# Refining a minibinder against the Ixodes basic tail protein

The target is the basic tail protein from Ixodes.

Target sequence: MARALFYLFVGLFGAVIGNYNDPNACGQTDYPAPGYSPSCKRQCIDGDNKTQEENYARGTFCFVKYSNDDEALYYLGHCDNGECLPDNRDAYGRPPRQWDDVYHVCEDRRRDTTVKNCTYICMKQKEKYLPREYYYGIYRNSPCKYGDGKTGICRSGLCESPDLFPPIDKGPMTP

Starting binder sequence: MLEELLEALEKAKNEEESRKAARELVKYMLKKYKGEDPKKIYREIIDQVEKKIPASKQEPSAIQVKFVFKELVKQ

Predicted structure:
């Protein structure tokens, strides 16, 4: 008896304060899948049943890709005010970083042609009714666009300068 | 030992732990190969990351190694 009345009041307050889980409703600013979001903006339906645009929560992991290639990553980043800011570091290393293994699910790759980023994005979808999940992978030992017309080499997902990684290392170092 | 330093880098749960582990690894390698070209030492450290660090943590670990290496070599 009392428990049923309690649920009735909670249900009424829930409906009044809009605690139902419509994934399209405005205010649902958490990105609903693991991995990286393809955008820092989402379309949502407001209380007047009208389509609006809102930002995903600040710090949401995100990515930007080149053109129409689904896997050609421009950069990984995090959302701030509706923009996917690239992961940058100053001396204090302050943007958020992904440390959970779930972010690096894609297989390692190697290419003979110059890549613009030593990381790439891949899409996974467990079931058609579930959100698409985006993860990153790395290019190993692949030529990469270093800058100023130079070609670098991908090492551990970073485009390394040919000055730091010369093409020839004739033997092991002596301790 | 090198294996213990790489294990600490692998097990880091955040940027602070990762940077701390990377600093100890870089310091060890700079001391072990004192007199070698610093670029060769850096390359060897990255080779070790690629060999021993799980693929899922290689890129974030390499970022910390690169940052710390630049910091320590410029001193």
């Amino acid at each position: 008896m009392a428990r049923a009345l309690f649920y009735l009041f909670v249900g009424l307050f829930g409906a009044v304060i809009g605690n139902y889980n419509d994934p399209n409703a405005c205010g649902q600013t958490d990105y609903p899948a693991p991995g990286y979001s393809p955008s820092c903006k989402r379309q949502c339906i407001d209380g007047d049943n009208k389509t609006q645009e809102e930002n995903y929560a600040r710090g949401t992991f995100c990515f930007v890709k080149y053109s129409n290639d689904d896997e050609a990553l421009y950069y990984l980043g995090h959302c701030d005010n509706g923009e996917c800011l690239p992961d940058n570091r100053d001396a204090y290393g302050r943007p958020p970083r992904q440390w959970d293994d779930v972010y690096h699910v894609c297989e390692d790759r190697r290419r003979d042609t110059t890549v613009k980023n030593c990381t790439y994005i891949c899409m996974k979808q467990k079931e058609k009714y579930l959100p698409r999940e985006y993860y990153y992978g790395i290019y190993r030992n692949s030529p990469c666009k270093y800058g100023d017309g130079k070609t670098g080499i991908c090492r551990s997902g970073l485009c390394e300068s040919p000055d730091l990684f010369p093409p020839i290392d004739k033997g092991p170092m002596t301790p | 030992m090198l294996e213990e330093l790489l294990e600490a880098l692998e097990k880091a749960k955040n940027e602070e732990e990762s940077r701390k582990a990377a600093r100890e690894l870089v310091k060890y390698m700079l001391k072990k190969y004192k007199g070698e070209d610093p670029k060769k030492i850096y390359r060897e450290i990255i080779d070790q990351v690629e060999k021993k660090i799980p693929a899922s943590k290689q890129e974030p670990s390499a970022i910390q190694v690169k940052f710390v290496f630049k910091e320590l070599v410029k001193q």

Nothing here is measured in the laboratory; all structures and binding effects are computational predictions.

## Design 1

The binder receives two replacements, S to I at position 18 and E to Q at position 50. S18 rests against target W99, while E50 forms a salt bridge with target R155 and a hydrogen bond to the backbone of target S156.

When these replacements are introduced, predicted binding declines sharply. No reliable bound structure emerges, so the cause stays open, although glutamine lacks the charge for a salt bridge. The starting binder remains the parent sequence.

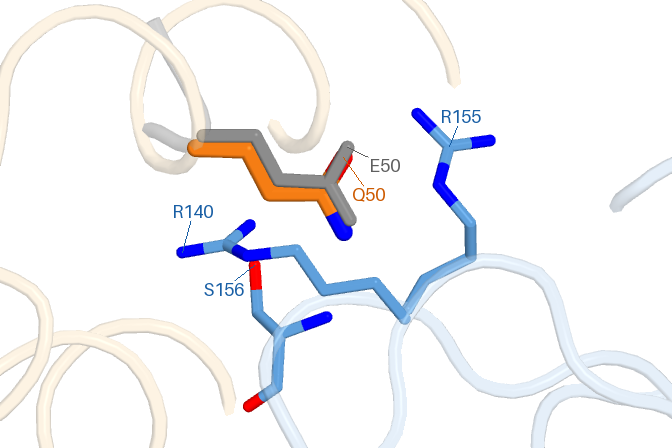
E to Q at position 50, overlaid on the earlier pose, with the old side chain gray, the new one orange and target R140, R155 and S156 blue. In every panel, a dashed line is a polar contact in that particular model; a bond that most other predictions lack is treated as absent in the text.

## Design 2

E to A at position 50 is paired with I to A at position 63. E50 engages target R155 and S156, and I63 leans on target L158.

The prediction for this pair: binding is far down. The binder cannot be placed with confidence. Shortening both side chains may sacrifice a charge pair and a nonpolar contact together.

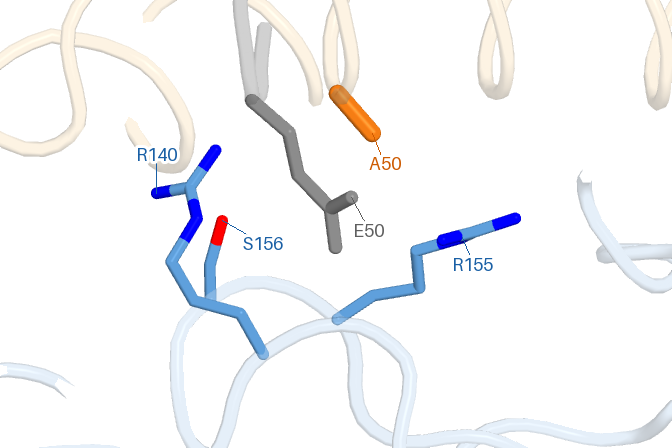
E to A at position 50, with target R140, R155 and S156.

## Design 3

This design combines E to P at position 15 with E to V at position 59. E15 forms a salt bridge with target R89 and touches G93; E59 forms one with target R97 and touches G157.

With both applied, predicted binding is enhanced, and this becomes the parent sequence. P15, in helix 2, meets target P95 and R97. V59, in helix 4, meets target W99 and Y136. Binder I63 also reaches W99 as S18 leaves it, and binder S56 loosens its hold on target D101 and H104. This ring-rich surface seems to suit nonpolar side chains, though neither replacement can be credited alone.

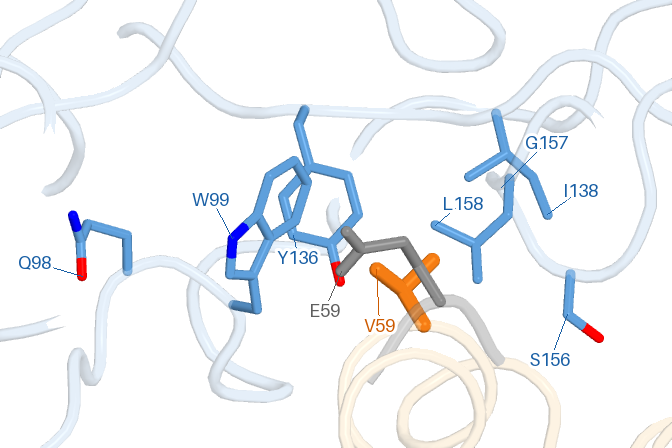
E to V at position 59, with target residues including W99, Y136 and G157.

## Design 4

Next come E to I at position 50 and K to V at position 57. E50 bonds with target R155 and S156, and K57 lies against target D101.

Given these replacements, the binder is expected to bind far worse. There is no dependable pose to inspect, but both remove a charge that complements the neighboring target residue.

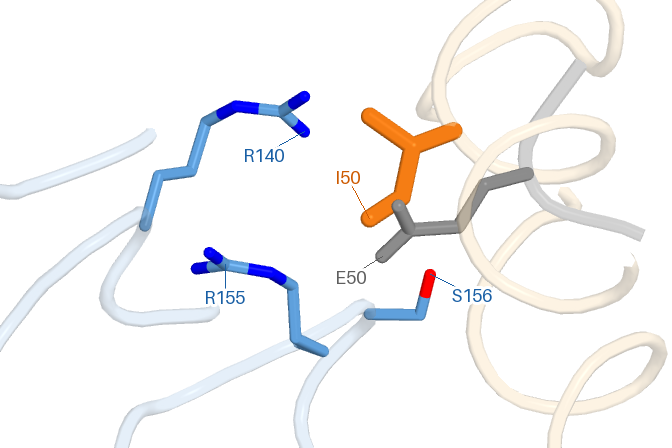
E to I at position 50, with target R140, R155 and S156.

## Design 5

The replacements are E to D at position 16 and K to R at position 57. E16 touches target P95, and K57 touches target D101.

When they enter the parent sequence, computed binding holds about steady, and neither is kept. The shorter D16 only grazes P95, while R57 stays against D101. Preserving both charges probably limits the effect.

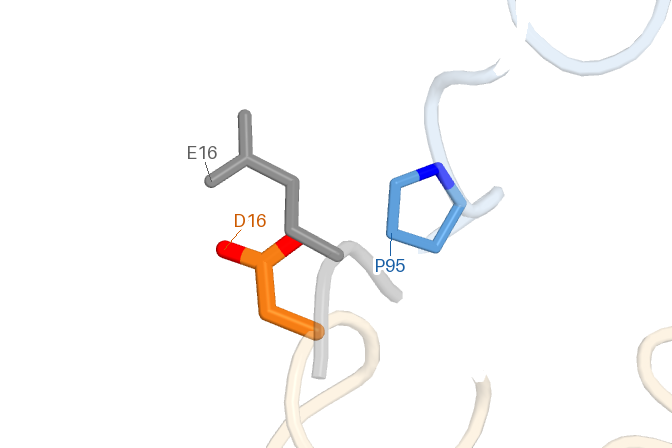
E to D at position 16, with target P95.

## Design 6

Here P to E at position 15 accompanies V to P at position 59. P15 contacts target P95 and R97; V59 contacts target W99 and Y136.

The computed verdict: binding is steeply down. The binder shifts, putting E15 against target W99 and P59 against target Y136 and I138. Proline lacks a backbone amide hydrogen and may distort helix 4, although giving up P15 could also matter.

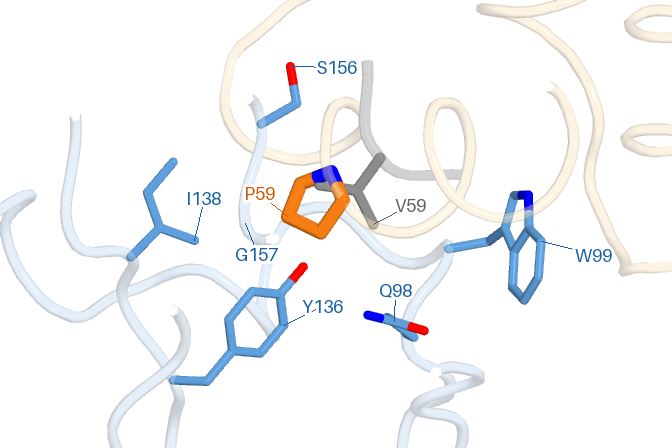
V to P at position 59, with target residues including W99, Y136 and I138.

## Design 7

E to Q at position 50 now joins I to F at position 63. E50 bonds with target R155 and S156, and I63 rests on target W99.

With this pair applied, modelled binding is greatly reduced. Q50 still lies along R155, but without the salt bridge or the hydrogen bonds to S156. F63 meets target L158 instead of W99, and binder P15 leaves target P95. Every design replacing E50 has fared much worse, suggesting that its carboxylate matters, though it is never replaced alone.

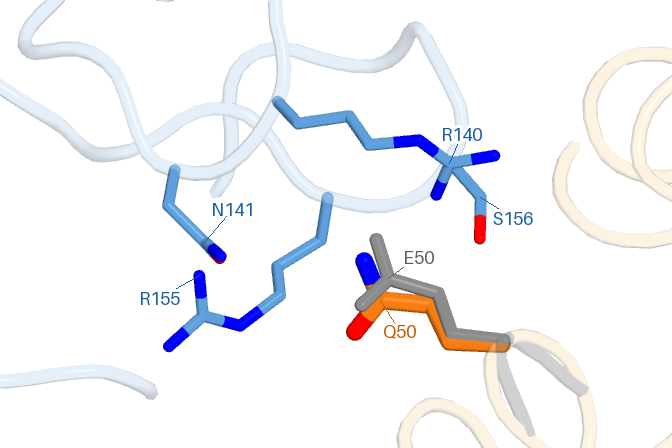
E to Q at position 50, with the old binder overlaid on the new pose beside target R140, N141, R155 and S156.

## Design 8

Helix 4 receives S to H at position 56 and A to I at position 62. S56 only brushes target D101, H104 and Y136, while A62 sits against target L158.

With these replacements, the binder is predicted to bind much more weakly. Its placement becomes uncertain, so crowding by the larger side chains is only a possible explanation.

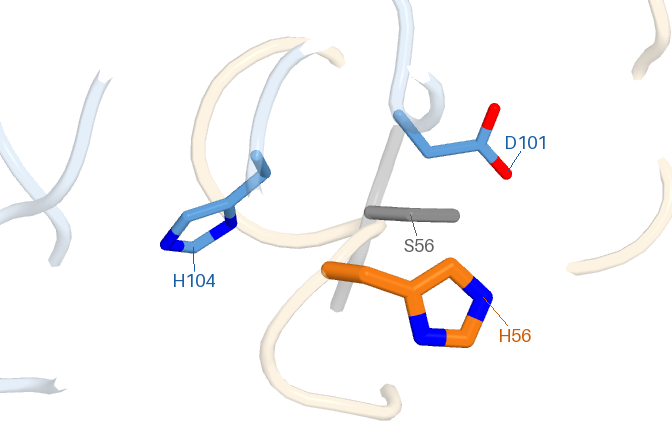
S to H at position 56, with target D101 and H104.

## Design 9

This design carries E to D at position 16 and Q to F at position 58. E16 touches target P95; Q58 hydrogen-bonds to target R140 and touches target S156.

When both are introduced, predicted binding falls sharply. D16 has no lasting contact, and F58 lies against target I138, R140 and S156 without the hydrogen bond. Since D16 is tolerated in design 5, losing the polar side chain at 58 is the likelier cause.

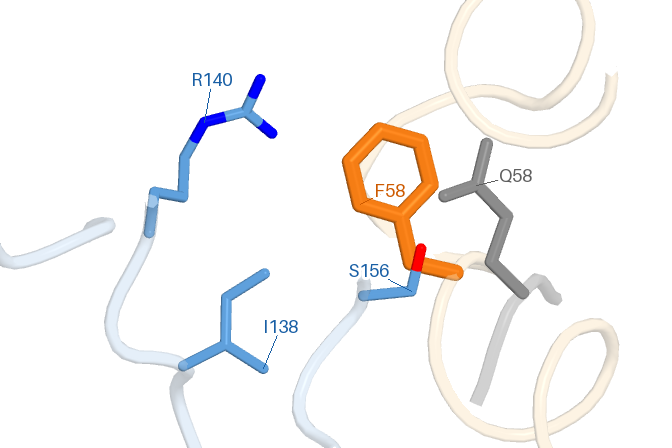
Q to F at position 58, with target I138, R140 and S156.

## Design 10

S to A at position 56 comes with Q to D at position 58. S56 skims target D101, H104 and Y136, and Q58 engages target R140 and S156.

The prediction here: binding is far down. A56 keeps the same faint contacts, and D58 forms a salt bridge with R140. Binder I63 gains target P96 and L158, but binder P15 and E50 lose their close fit with target P95 and R155, respectively. A new charge pair may not repay disruption elsewhere.

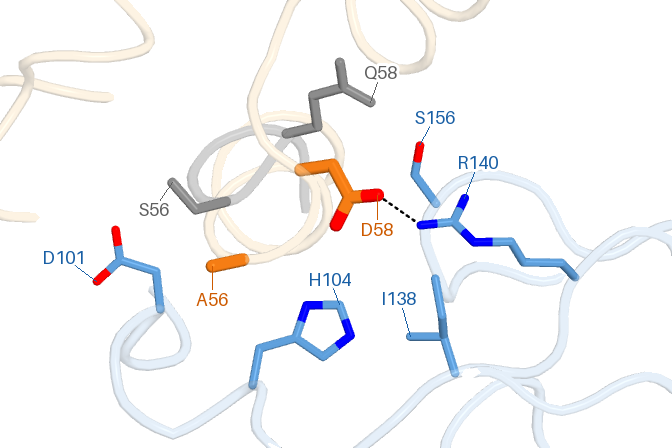
Q to D at position 58 and S to A at position 56, with target D101, H104, I138, R140 and S156.

## Design 11

D to L at position 47 is combined with S to A at position 56. D47 forms a salt bridge with target R155; S56 lightly touches target D101, H104 and Y136.

With these applied, binding is predicted to be reduced. L47 merely grazes target F165, and a backbone hydrogen bond to target H104 passes from binder A55 to A56. Losing a polar partner for R155 is a plausible cost, though A56 may contribute.

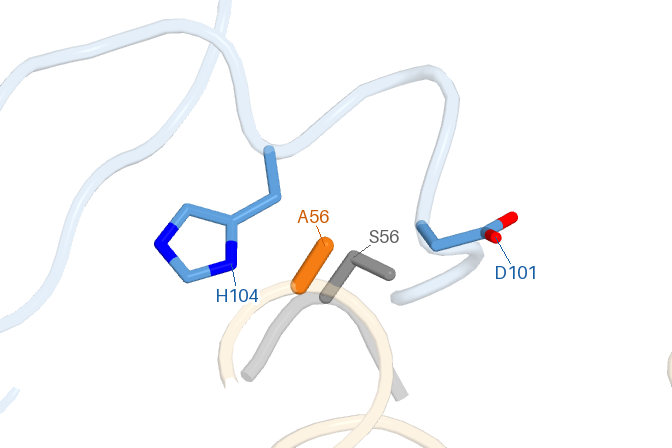
S to A at position 56, with target D101 and H104.

## Design 12

The replacements are E to F at position 16 and K to E at position 57. The old side chains touch target P95 and D101, respectively.

If the binder takes both, it is expected to bind far worse. F16 finds no stable partner, and E57 puts a negative charge beside target D101. Repulsion is a likely contributor, apparently not offset by a new contact between binder P15 and target R94.

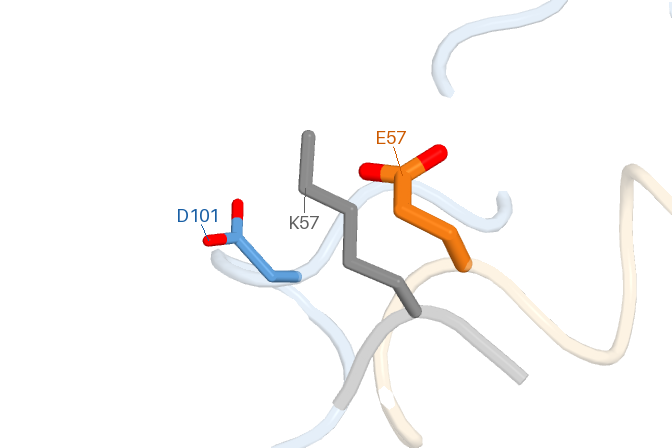
K to E at position 57, with target D101.

## Design 13

This design pairs E to H at position 16 with D to N at position 47. E16 contacts target P95, and D47 pairs with the charge of target R155.

When these are introduced into the parent sequence, modelled binding holds roughly steady, and neither is carried forward. H16 makes no persistent contact, while N47 hydrogen-bonds to R155. Read alongside design 11, this suggests that position 47 needs polarity more than charge.

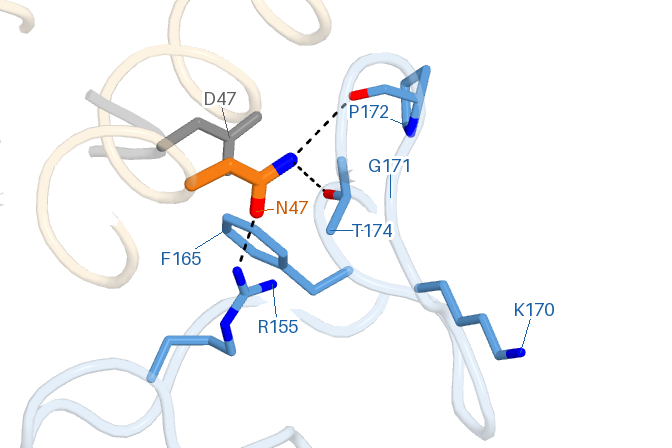
D to N at position 47, with target residues including R155 and F165.

## Design 14

N to D at position 14 accompanies V to L at position 59. N14, in a loop, just reaches target R97; V59 rests on target W99 and Y136.

The computed call: binding is up, and this becomes the parent sequence. D14 still only brushes R97. L59 keeps both aromatic partners and adds target I138, G157 and L158, while binder R43 gains target P166. Leucine probably fills this nonpolar patch more completely, although attraction between D14 and R97 may also help.

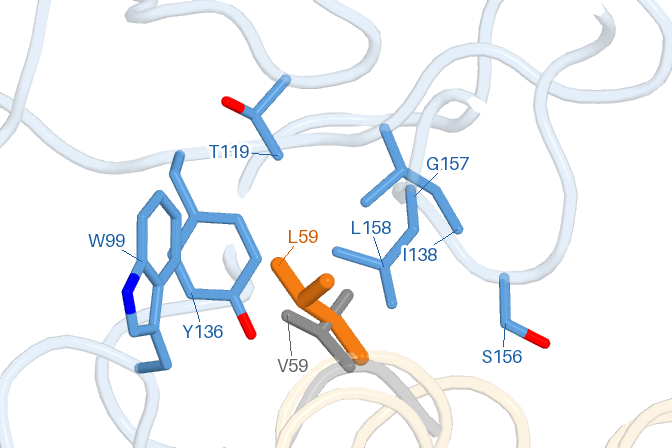
V to L at position 59, with target residues including W99, Y136, I138, G157 and L158.

## Design 15

The replacements are I to Y at position 46 and A to K at position 62. I46 lies against target R155 and F165, and A62 against target L158.

With both applied, predicted binding is greatly reduced. Y46 keeps those partners, adds target E160 and hydrogen-bonds to the R155 backbone. K62 leaves L158 to hydrogen-bond with target S156. Meanwhile, binder Q58 trades its bond to target R140 for one to S156, binder Y42 loses target F165, and binder R43 approaches the like-charged R155. The added bulk seems to unsettle neighboring interactions, and neither replacement is kept.

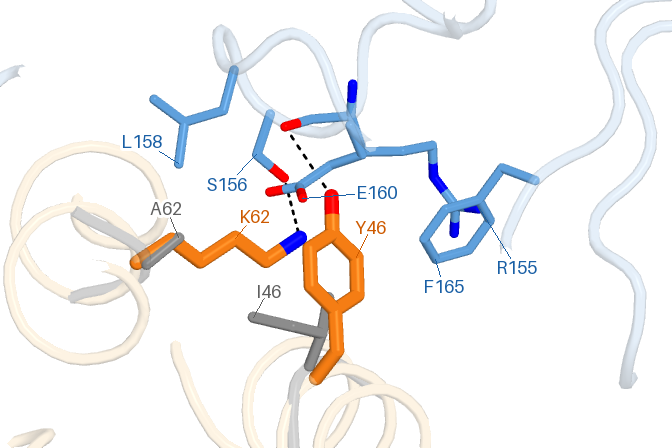
I to Y at position 46 and A to K at position 62, with the old binder overlaid on the new pose beside target R155, S156, L158, E160 and F165.

## What the predictions favor

Design 14 is the best overall, with far better predicted binding than the start. It carries N to D at position 14, E to P at position 15 and, by way of valine, E to L at position 59.

Final sequence: MLEELLEALEKAKDPEESRKAARELVKYMLKKYKGEDPKKIYREIIDQVEKKIPASKQLPSAIQVKFVFKELVKQ

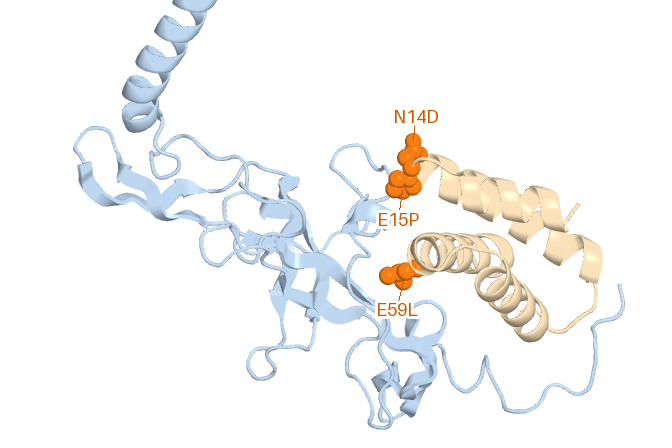
The final complex, with the target pale blue, the binder pale orange and side chains that differ from the start as orange spheres.

Because replacements come in pairs, preferences at single positions are inferences. The predictions favor a nonpolar center: leucine at 59 against target W99, Y136, I138 and L158, supported by binder P60, I63 and a small A62, with proline at 15 against target P95 and R97.

Around it, they favor matched polar groups: glutamate at 50 and aspartate or asparagine at 47 for target R155, glutamine at 58 for target R140, and lysine or arginine at 57 for target D101. Position 16 appears more forgiving. Binder Y42 and K66 engage target E160, and binder Y33 covers target M173 to P175, but these positions are untested.

The changes to avoid are removing the charge at 50, placing an acid at 57, putting proline at 59, swapping Q58 for phenylalanine or aspartate, and adding bulk at 46, 56 or 62.